Scientist: The target is an mRNA interferase from Bacteroidota: MVKQYDVYWVDLNPTIGAEMQKIRPCVIVSPKELNIHLDTVIIIPITSAIHGYPYRVGCQLMDRDGEIATDQIRTIDKRRLKSRIATLTTDEIAKLQDILHQMFCE

The starting nanobody, numbered sequentially along its chain, is: QVQLVESGGGLVQAGGSLRLSCTASGRTSSLYSMAWFRQAPGKEREFLATVYVSSGSTYYMDSVKGRFTISRDKGKNTVYLQMDSLKPEDTAVYYCTASETDDFLFDYWGQGTQVTVSS

In silico complex, binder last:
């Protein structure tokens, strides 16, 4: 069962253009109701290459600073999901929710 | 550019121990981290542990924390996975991996070594 705000290793290959490539951590952002019924999930990749771009959200993953690259949000087939790494903390979830609201609703 | 060779796999009884080795060769000066994954029959590859080359810091998944220890021999470009208190569910092909970037990527993979834990 794939849960919202869990972080998975995801195979993003093949990709095109400026899309983030390779197998990398991604946080599940689609809600439980969609995750139960669909063959797809909505994810946001996480990078350790901290640039501080607008709307990106800081996190900790595997005891390292990471950046949730909200600008790279996408829908993927569940077959791209590999193993689970972690779950975002309550504080990280709150920051992410606030930023997603700003991006799409303001 | 970097080759990884695992060794030390085999058959072991439950409760036993095994030590895996992985030696990196080639352009190893650019490596950021080395890590271990495993793949049990019919399952996806699972991340287990990593060691960061510069700091020597380690990170473990909860499923193996306290039972497995990753370590590195700086002089030999070798990483080890000490596996204690082995269980039948630890049966898998174990892969050594390495990364050249701090971007959570796995650039290089070894061939894998089989570990079989009998009950």

All structures and binding outcomes here are computed predictions, not experimental findings.

What does Tyr52Asp do, in the binder's CDR2?

Colleague: Predicted binding is essentially unchanged. Tyr52 lies against the target's Arg64. Aspartate could in principle pair with that arginine, but the variant cannot be placed reliably, so its contacts are unknown. The starting design remains the parent.

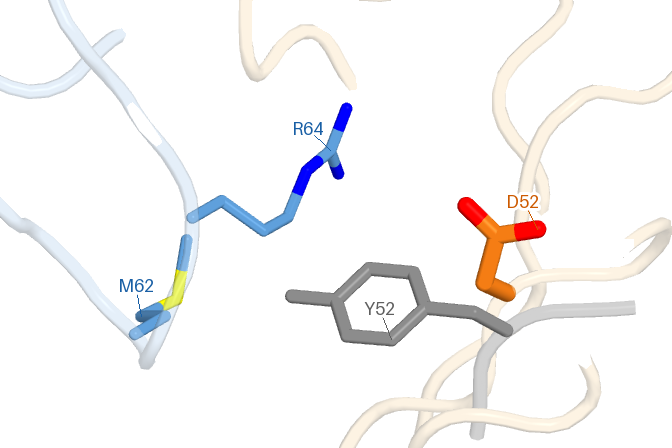
Tyr52Asp near target Met62 and Arg64, with the old side chain gray, the new one orange and target residues blue. These views use one predicted model apiece and draw its polar contacts as dashes; the description keeps to bonds found in a majority of the models.

Scientist: And Phe106Leu, in CDR3?

Colleague: It ranks far better and becomes the parent. Phenylalanine touches the target's Trp9, while leucine reaches both Trp9 and Ile23. The binder's framework Phe37 also settles against Trp9. A smaller, branched hydrophobic side chain may let the binder close more snugly over this patch.

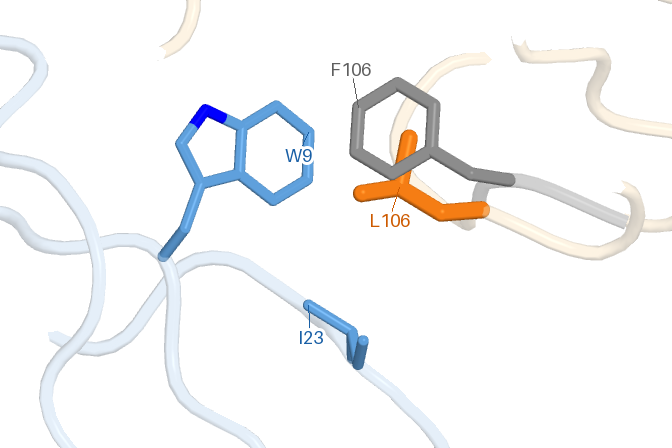
Phe106Leu with target Trp9 and Ile23.

Scientist: What about Ser57Asp + Phe104Leu?

Colleague: Computed binding goes down sharply, so the parent stays. Ser57 in CDR2 only grazes the target's Arg64, but Phe104 in CDR3 fills a pocket including target Pro25, Ile46, Leu61 and Met62. The variant has no dependable pose. I suspect the lost ring, though the edits are not separated.

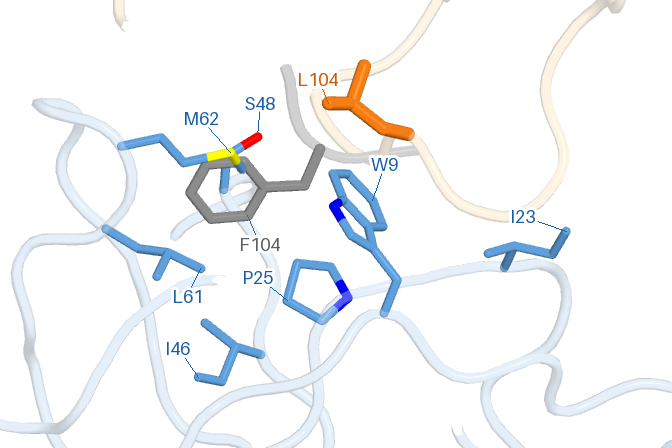
Phe104Leu, laid onto the earlier pose, with target Trp9, Pro25, Ile46, Leu61 and Met62.

Scientist: How does Met34Val + Phe104Trp fare?

Colleague: Predicted binding is improved, and both edits carry forward. Position 34 in CDR1 has no steady target contact with either side chain. Trp104 keeps the phenylalanine's contacts and also reaches the target's Trp9. The larger ring plausibly fills the pocket more fully, but an indirect contribution from Val34 remains possible.

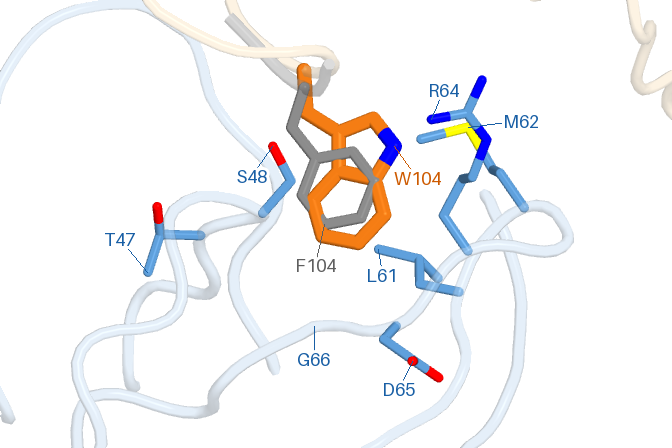
Phe104Trp with target Thr47, Ser48, Leu61, Met62 and Arg64.

Scientist: What happens with Tyr52Asp + Trp104Phe?

Colleague: That design ranks worse and is dropped. In this parent, Tyr52 hydrogen-bonds to the backbone of target Met62 and rests against Arg64, whereas aspartate hardly reaches Arg64. Phe104 gives up the contact with target Trp9. Either loss could be responsible.

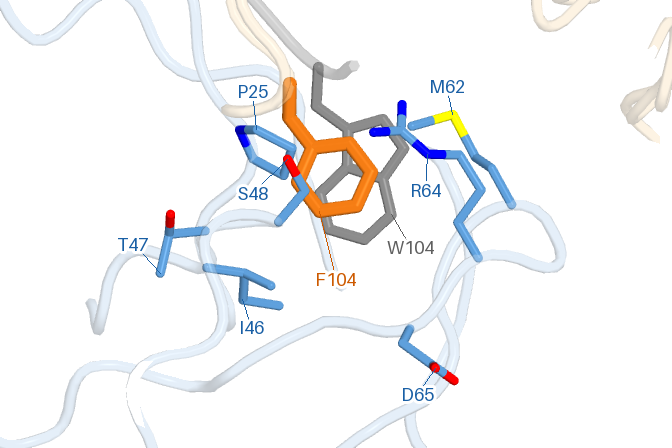
Trp104Phe with target Pro25, Ile46, Ser48, Met62 and Arg64.

Scientist: And Asp102Gly, in CDR3?

Colleague: Computed binding holds level, and the parent stands. The aspartate's hydrogen bond to target Thr47 gives way to one from the glycine backbone to target Ser48. The loop seems able to hold this edge without the side chain.

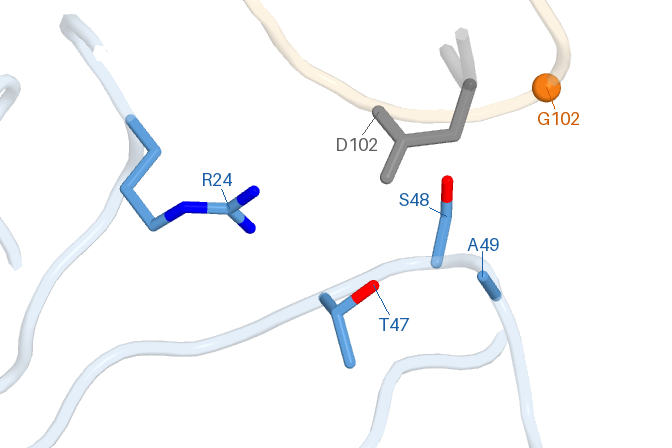
Asp102Gly with target Arg24, Thr47, Ser48 and Ala49.

Scientist: What does Ser55Ala + Leu105Ile give?

Colleague: It ranks about the same and is not kept. Alanine in CDR2 loses the serine's hydrogen bond to target Arg64. Isoleucine in CDR3 lies along target Lys22 and Arg24, as leucine does. Their long side chains offer carbon surface that either isomer can apparently cover.

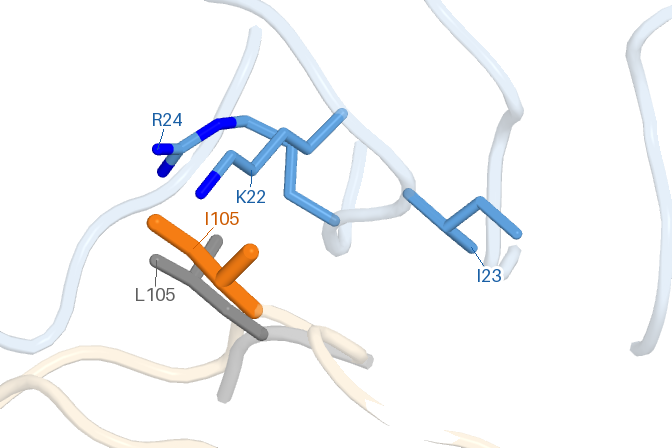
Leu105Ile with target Lys22, Ile23 and Arg24.

Scientist: How about Trp104Asn + Leu105Asp?

Colleague: Predicted binding is reduced, so neither edit stays. Asn104 touches target Pro25 and hydrogen-bonds to Ser48, but abandons the rest of the pocket. Asp105 trades the leucine's packing for a salt bridge with target Arg24. The new polar bonds probably cannot repay so much lost hydrophobic contact.

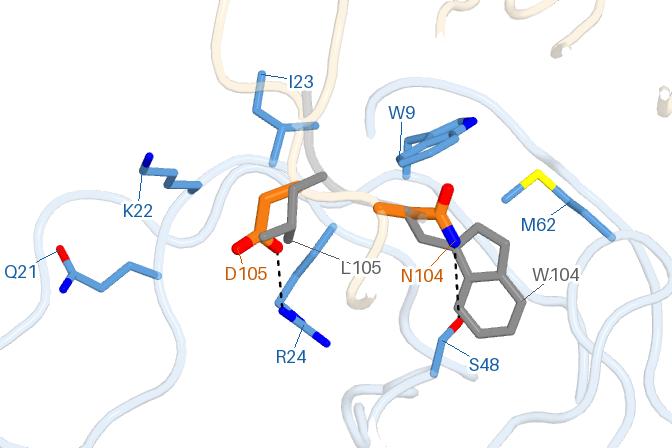
Trp104Asn + Leu105Asp with target Trp9, Lys22, Arg24, Ser48 and Met62.

Scientist: And Tyr52Phe + Leu106Gly?

Colleague: This one ranks far worse and is set aside. Phe52 still touches target Met62 and Arg64, but lacks the hydroxyl for the hydrogen bond. Gly106 loses the leucine's packing against target Trp9 and Ile23, along with a backbone-to-backbone hydrogen bond to Ile23. Uncovering that patch looks like the larger cost, although neither edit appears alone.

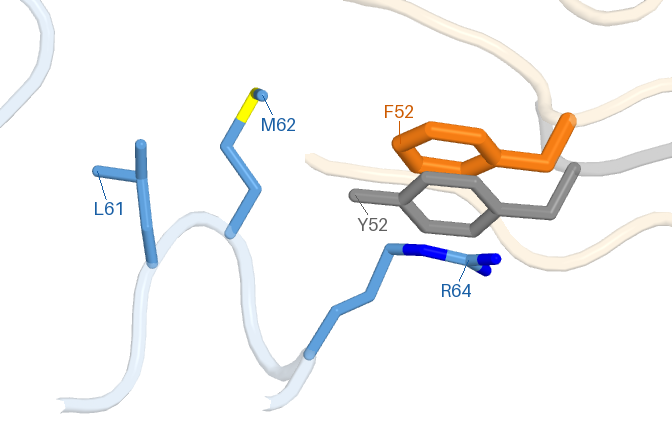
Tyr52Phe with target Leu61, Met62 and Arg64.

Scientist: What does Asp102Asn do?

Colleague: Predicted binding is unchanged, as is the parent. The hydrogen bond to target Thr47 goes, and the binder's backbone bonds to Ser48 and Ala49 instead. As with glycine, the negative charge seems dispensable.

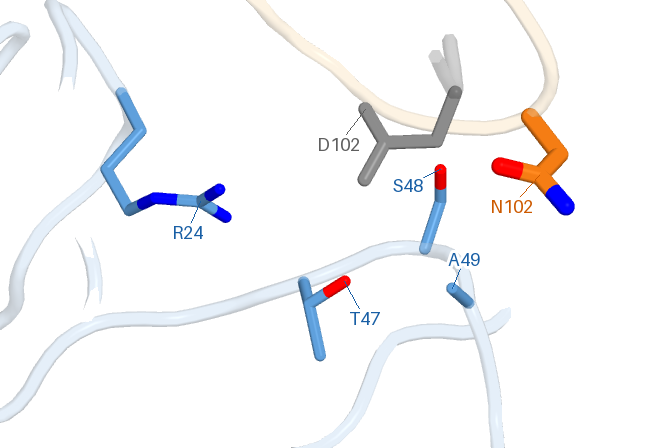
Asp102Asn with target Arg24, Thr47, Ser48 and Ala49.

Scientist: What about Asp107Gly, also in CDR3?

Colleague: Computed binding goes up, making this the parent. Asp107 forms a salt bridge with target Lys22, which glycine only brushes. However, the binder's Glu100 takes over that lysine, its Glu44 pairs with target Lys82, and its Phe37 reaches target Ile23. Glycine may free the loop to settle better while another acid supplies the charge.

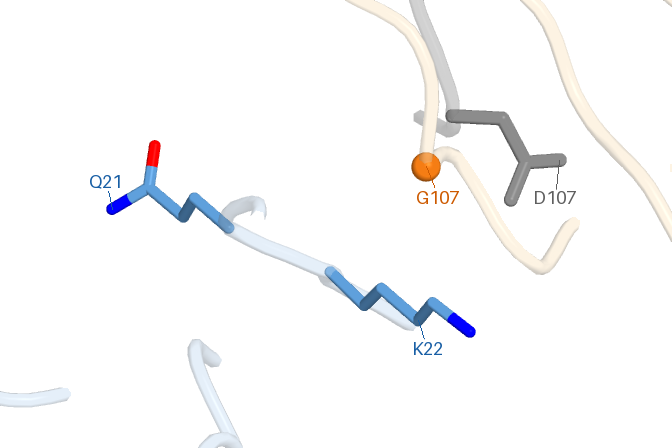
Asp107Gly with target Gln21 and Lys22.

Scientist: And Trp104Met?

Colleague: It ranks far worse, and tryptophan stays. The indole spans the target's pocket from Trp9 to Gly66, while the methionine variant finds no convincing placement. Being hydrophobic is apparently not enough here, and a broad, rigid ring seems to matter.

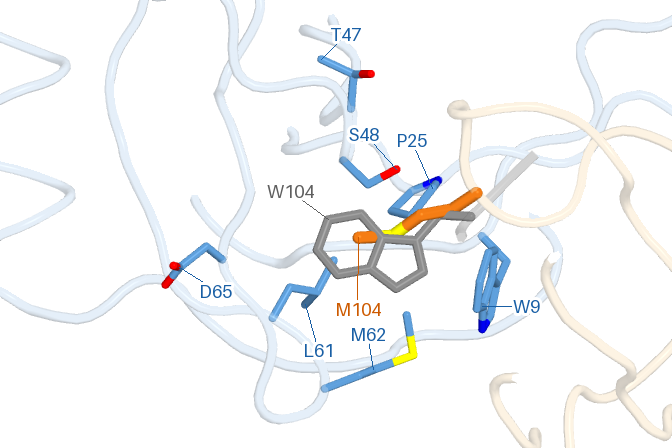
Trp104Met with target Trp9, Pro25, Ser48, Leu61 and Met62.

Scientist: How does Leu105Arg do?

Colleague: Predicted binding is reduced, and the edit is dropped. Arginine still lies along target Lys22, but brings its positive charge close to target Arg24. The salt bridge from the binder's Glu100 to Lys22 also disappears. Repulsion from this basic patch is the likely reason.

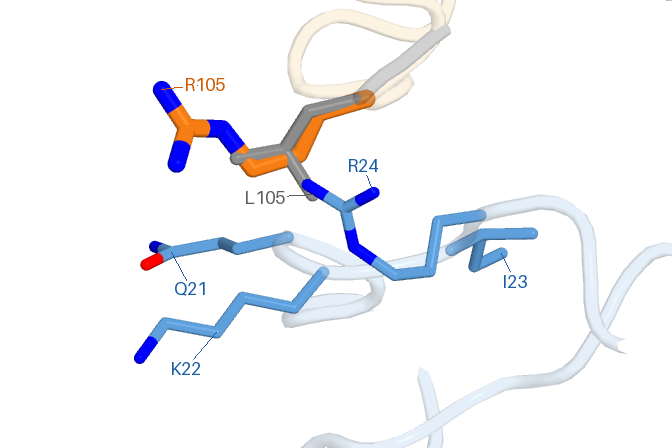
Leu105Arg with target Gln21, Lys22, Ile23 and Arg24.

Scientist: What happens with Asp103Val, in CDR3?

Colleague: The ranking barely moves, so the parent remains. Valine replaces the salt bridge to target Arg64 with nonpolar contact and keeps the backbone hydrogen bond to target Ser48. The binder's Asp102 also gains bonds to Ser48, which may help compensate.

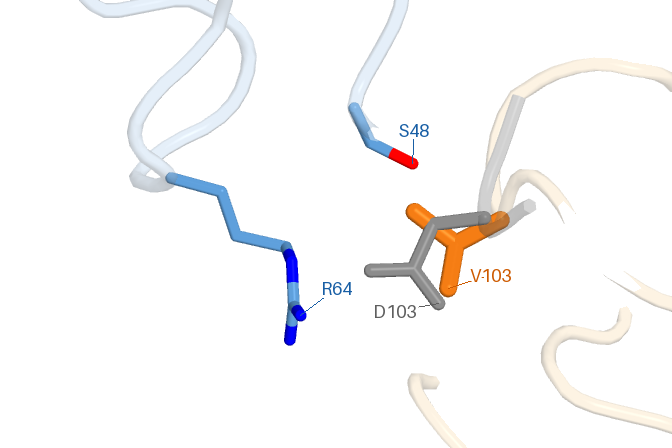
Asp103Val with target Ser48 and Arg64.

Scientist: And Asp102Gly + Leu105Gly?

Colleague: Computed binding stays about the same, and the pair is not adopted. Gly102 gives up a salt bridge to target Arg24 and the bond to Thr47, bonding to Ser48 through its backbone. Gly105 loses nearly all contact with target Lys22 and Arg24. The contacts don't explain why this costs so little, but neither side chain looks essential.

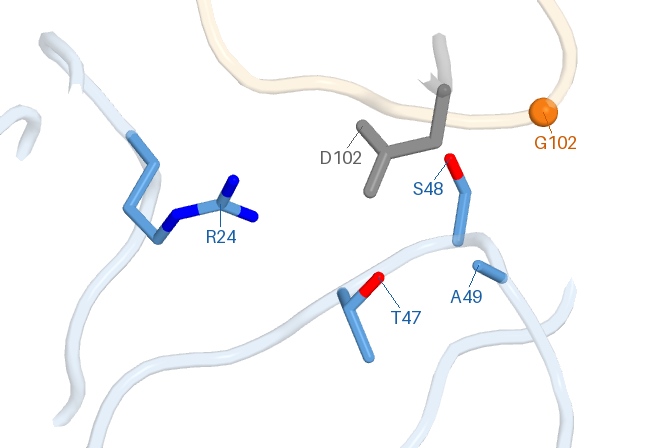
Asp102Gly with target Arg24, Thr47, Ser48 and Ala49.

Scientist: What does Tyr52Asp do alone on this parent?

Colleague: Here it ranks worse, so tyrosine stays. The hydrogen bond to the backbone of target Met62 and the packing against Arg64 are lost, and the short aspartate forms no salt bridge in return. The same edit is neutral in the starting design, perhaps because tyrosine does not make that hydrogen bond there.

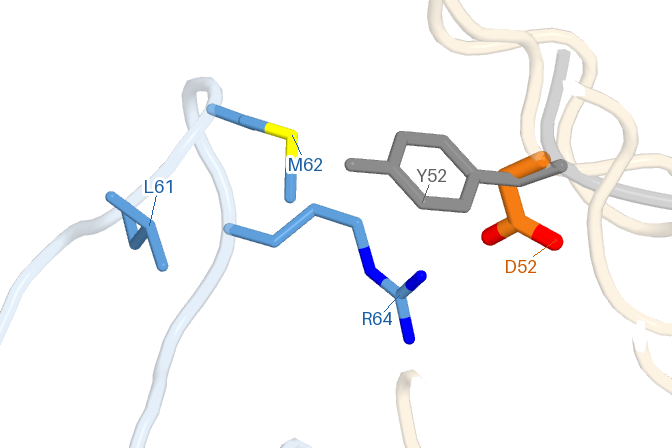
Tyr52Asp with target Leu61, Met62 and Arg64.

Scientist: How about Asp103His?

Colleague: Predicted binding is unchanged, and the parent stands. Histidine loses the salt bridge but lies against target Arg64, adds a hydrogen bond to Ser48 and retains the backbone one. Aspartate, valine and histidine all share that backbone bond, which may explain the tolerance.

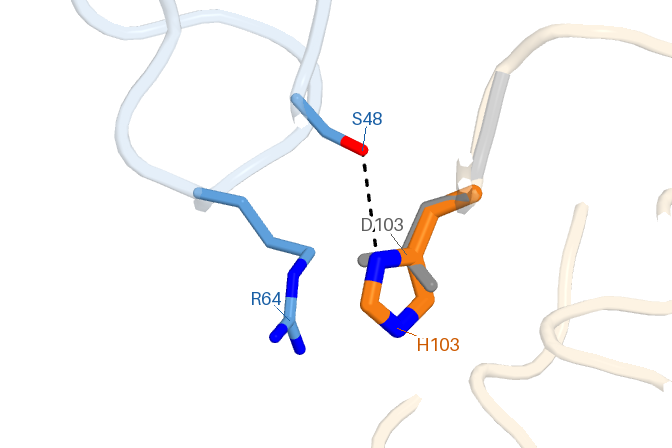
Asp103His with target Ser48 and Arg64.

Scientist: And Asp102Gly + Trp104Phe?

Colleague: Computed binding falls steeply, and neither edit is kept. The pose shifts, and Phe104 touches only target Ser48, Leu61 and Arg64, leaving much of the pocket. Gly102 again swaps its links to target Arg24 and Thr47 for a backbone bond to Ser48. Since that glycine is tolerated in other designs, the smaller ring is the likelier cause, possibly aggravated by a looser loop.

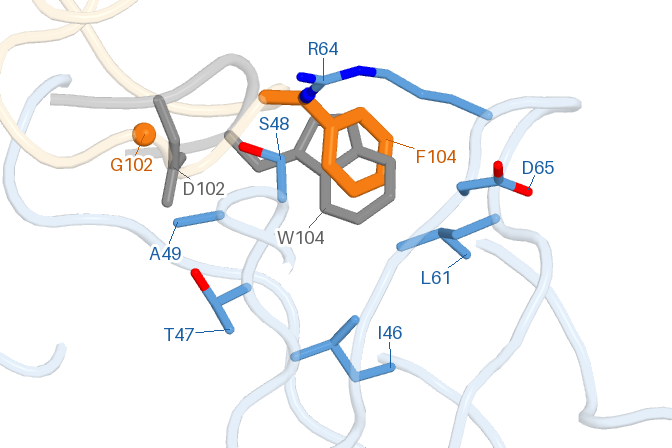
Asp102Gly + Trp104Phe with target Ile46, Thr47, Ser48, Leu61 and Arg64.

Scientist: What does Tyr59Glu do, in CDR2?

Colleague: It ranks far worse and is discarded. Tyr59 rests against target Met62 and Asp63. Glutamate forms a salt bridge with target Arg64, but with the binder in a different pose. Losing the ring and placing an acid near Asp63 may both unsettle the original arrangement.

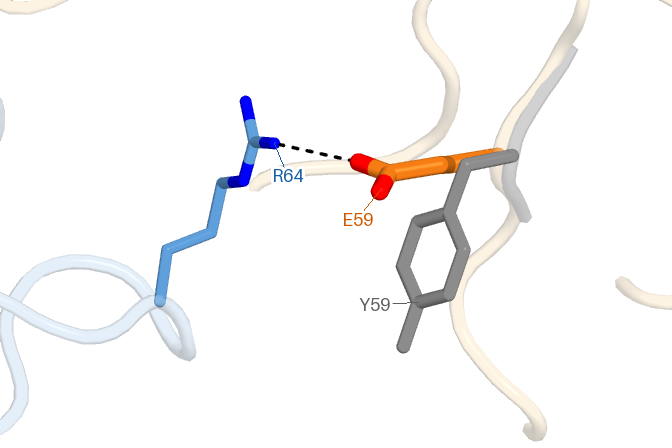
Tyr59Glu with target Arg64, the old binder laid onto the new pose.

Scientist: Which design is best overall?

Colleague: The one carrying Met34Val + Phe104Trp + Phe106Leu + Asp107Gly. It ranks far better than the start and has a confidently predicted interface: QVQLVESGGGLVQAGGSLRLSCTASGRTSSLYSVAWFRQAPGKEREFLATVYVSSGSTYYMDSVKGRFTISRDKGKNTVYLQMDSLKPEDTAVYYCTASETDDWLLGYWGQGTQVTVSS

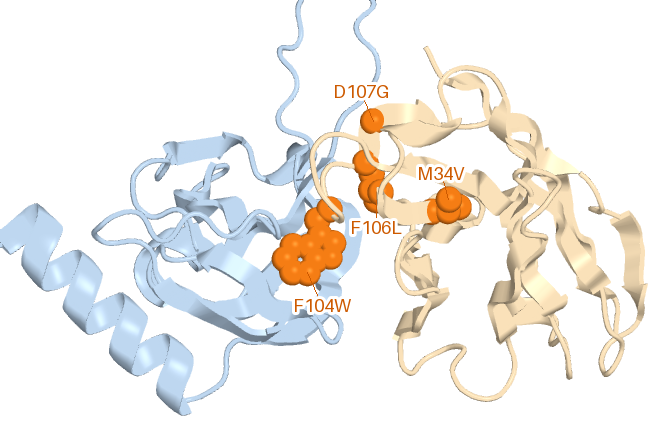
The final complex, with the target pale blue, the binder pale orange and the changed side chains as orange spheres.

Scientist: So what does this target want from a binder?

Colleague: The predictions favor hydrophobic anchors of the right shape. Binder position 104 does best with tryptophan, filling the pocket around target Trp9, Pro25, Ile46, Leu61 and Met62. Position 106 prefers leucine to phenylalanine against target Trp9 and Ile23, with the binder's Phe37 and Phe47 covering Trp9 alongside it. Tyrosines at binder positions 52 and 59 suit the target stretch from Met62 to Arg64, and glycine beats aspartate at 107.

Binder positions 102 and 103 tolerate varied side chains, with backbone bonds to target Ser48 recurring, and 105 accepts leucine, isoleucine or even glycine. The predictions argue against a smaller side chain at 104, a positive charge at 105, and trading either tyrosine for an acid, even where a salt bridge looks within reach.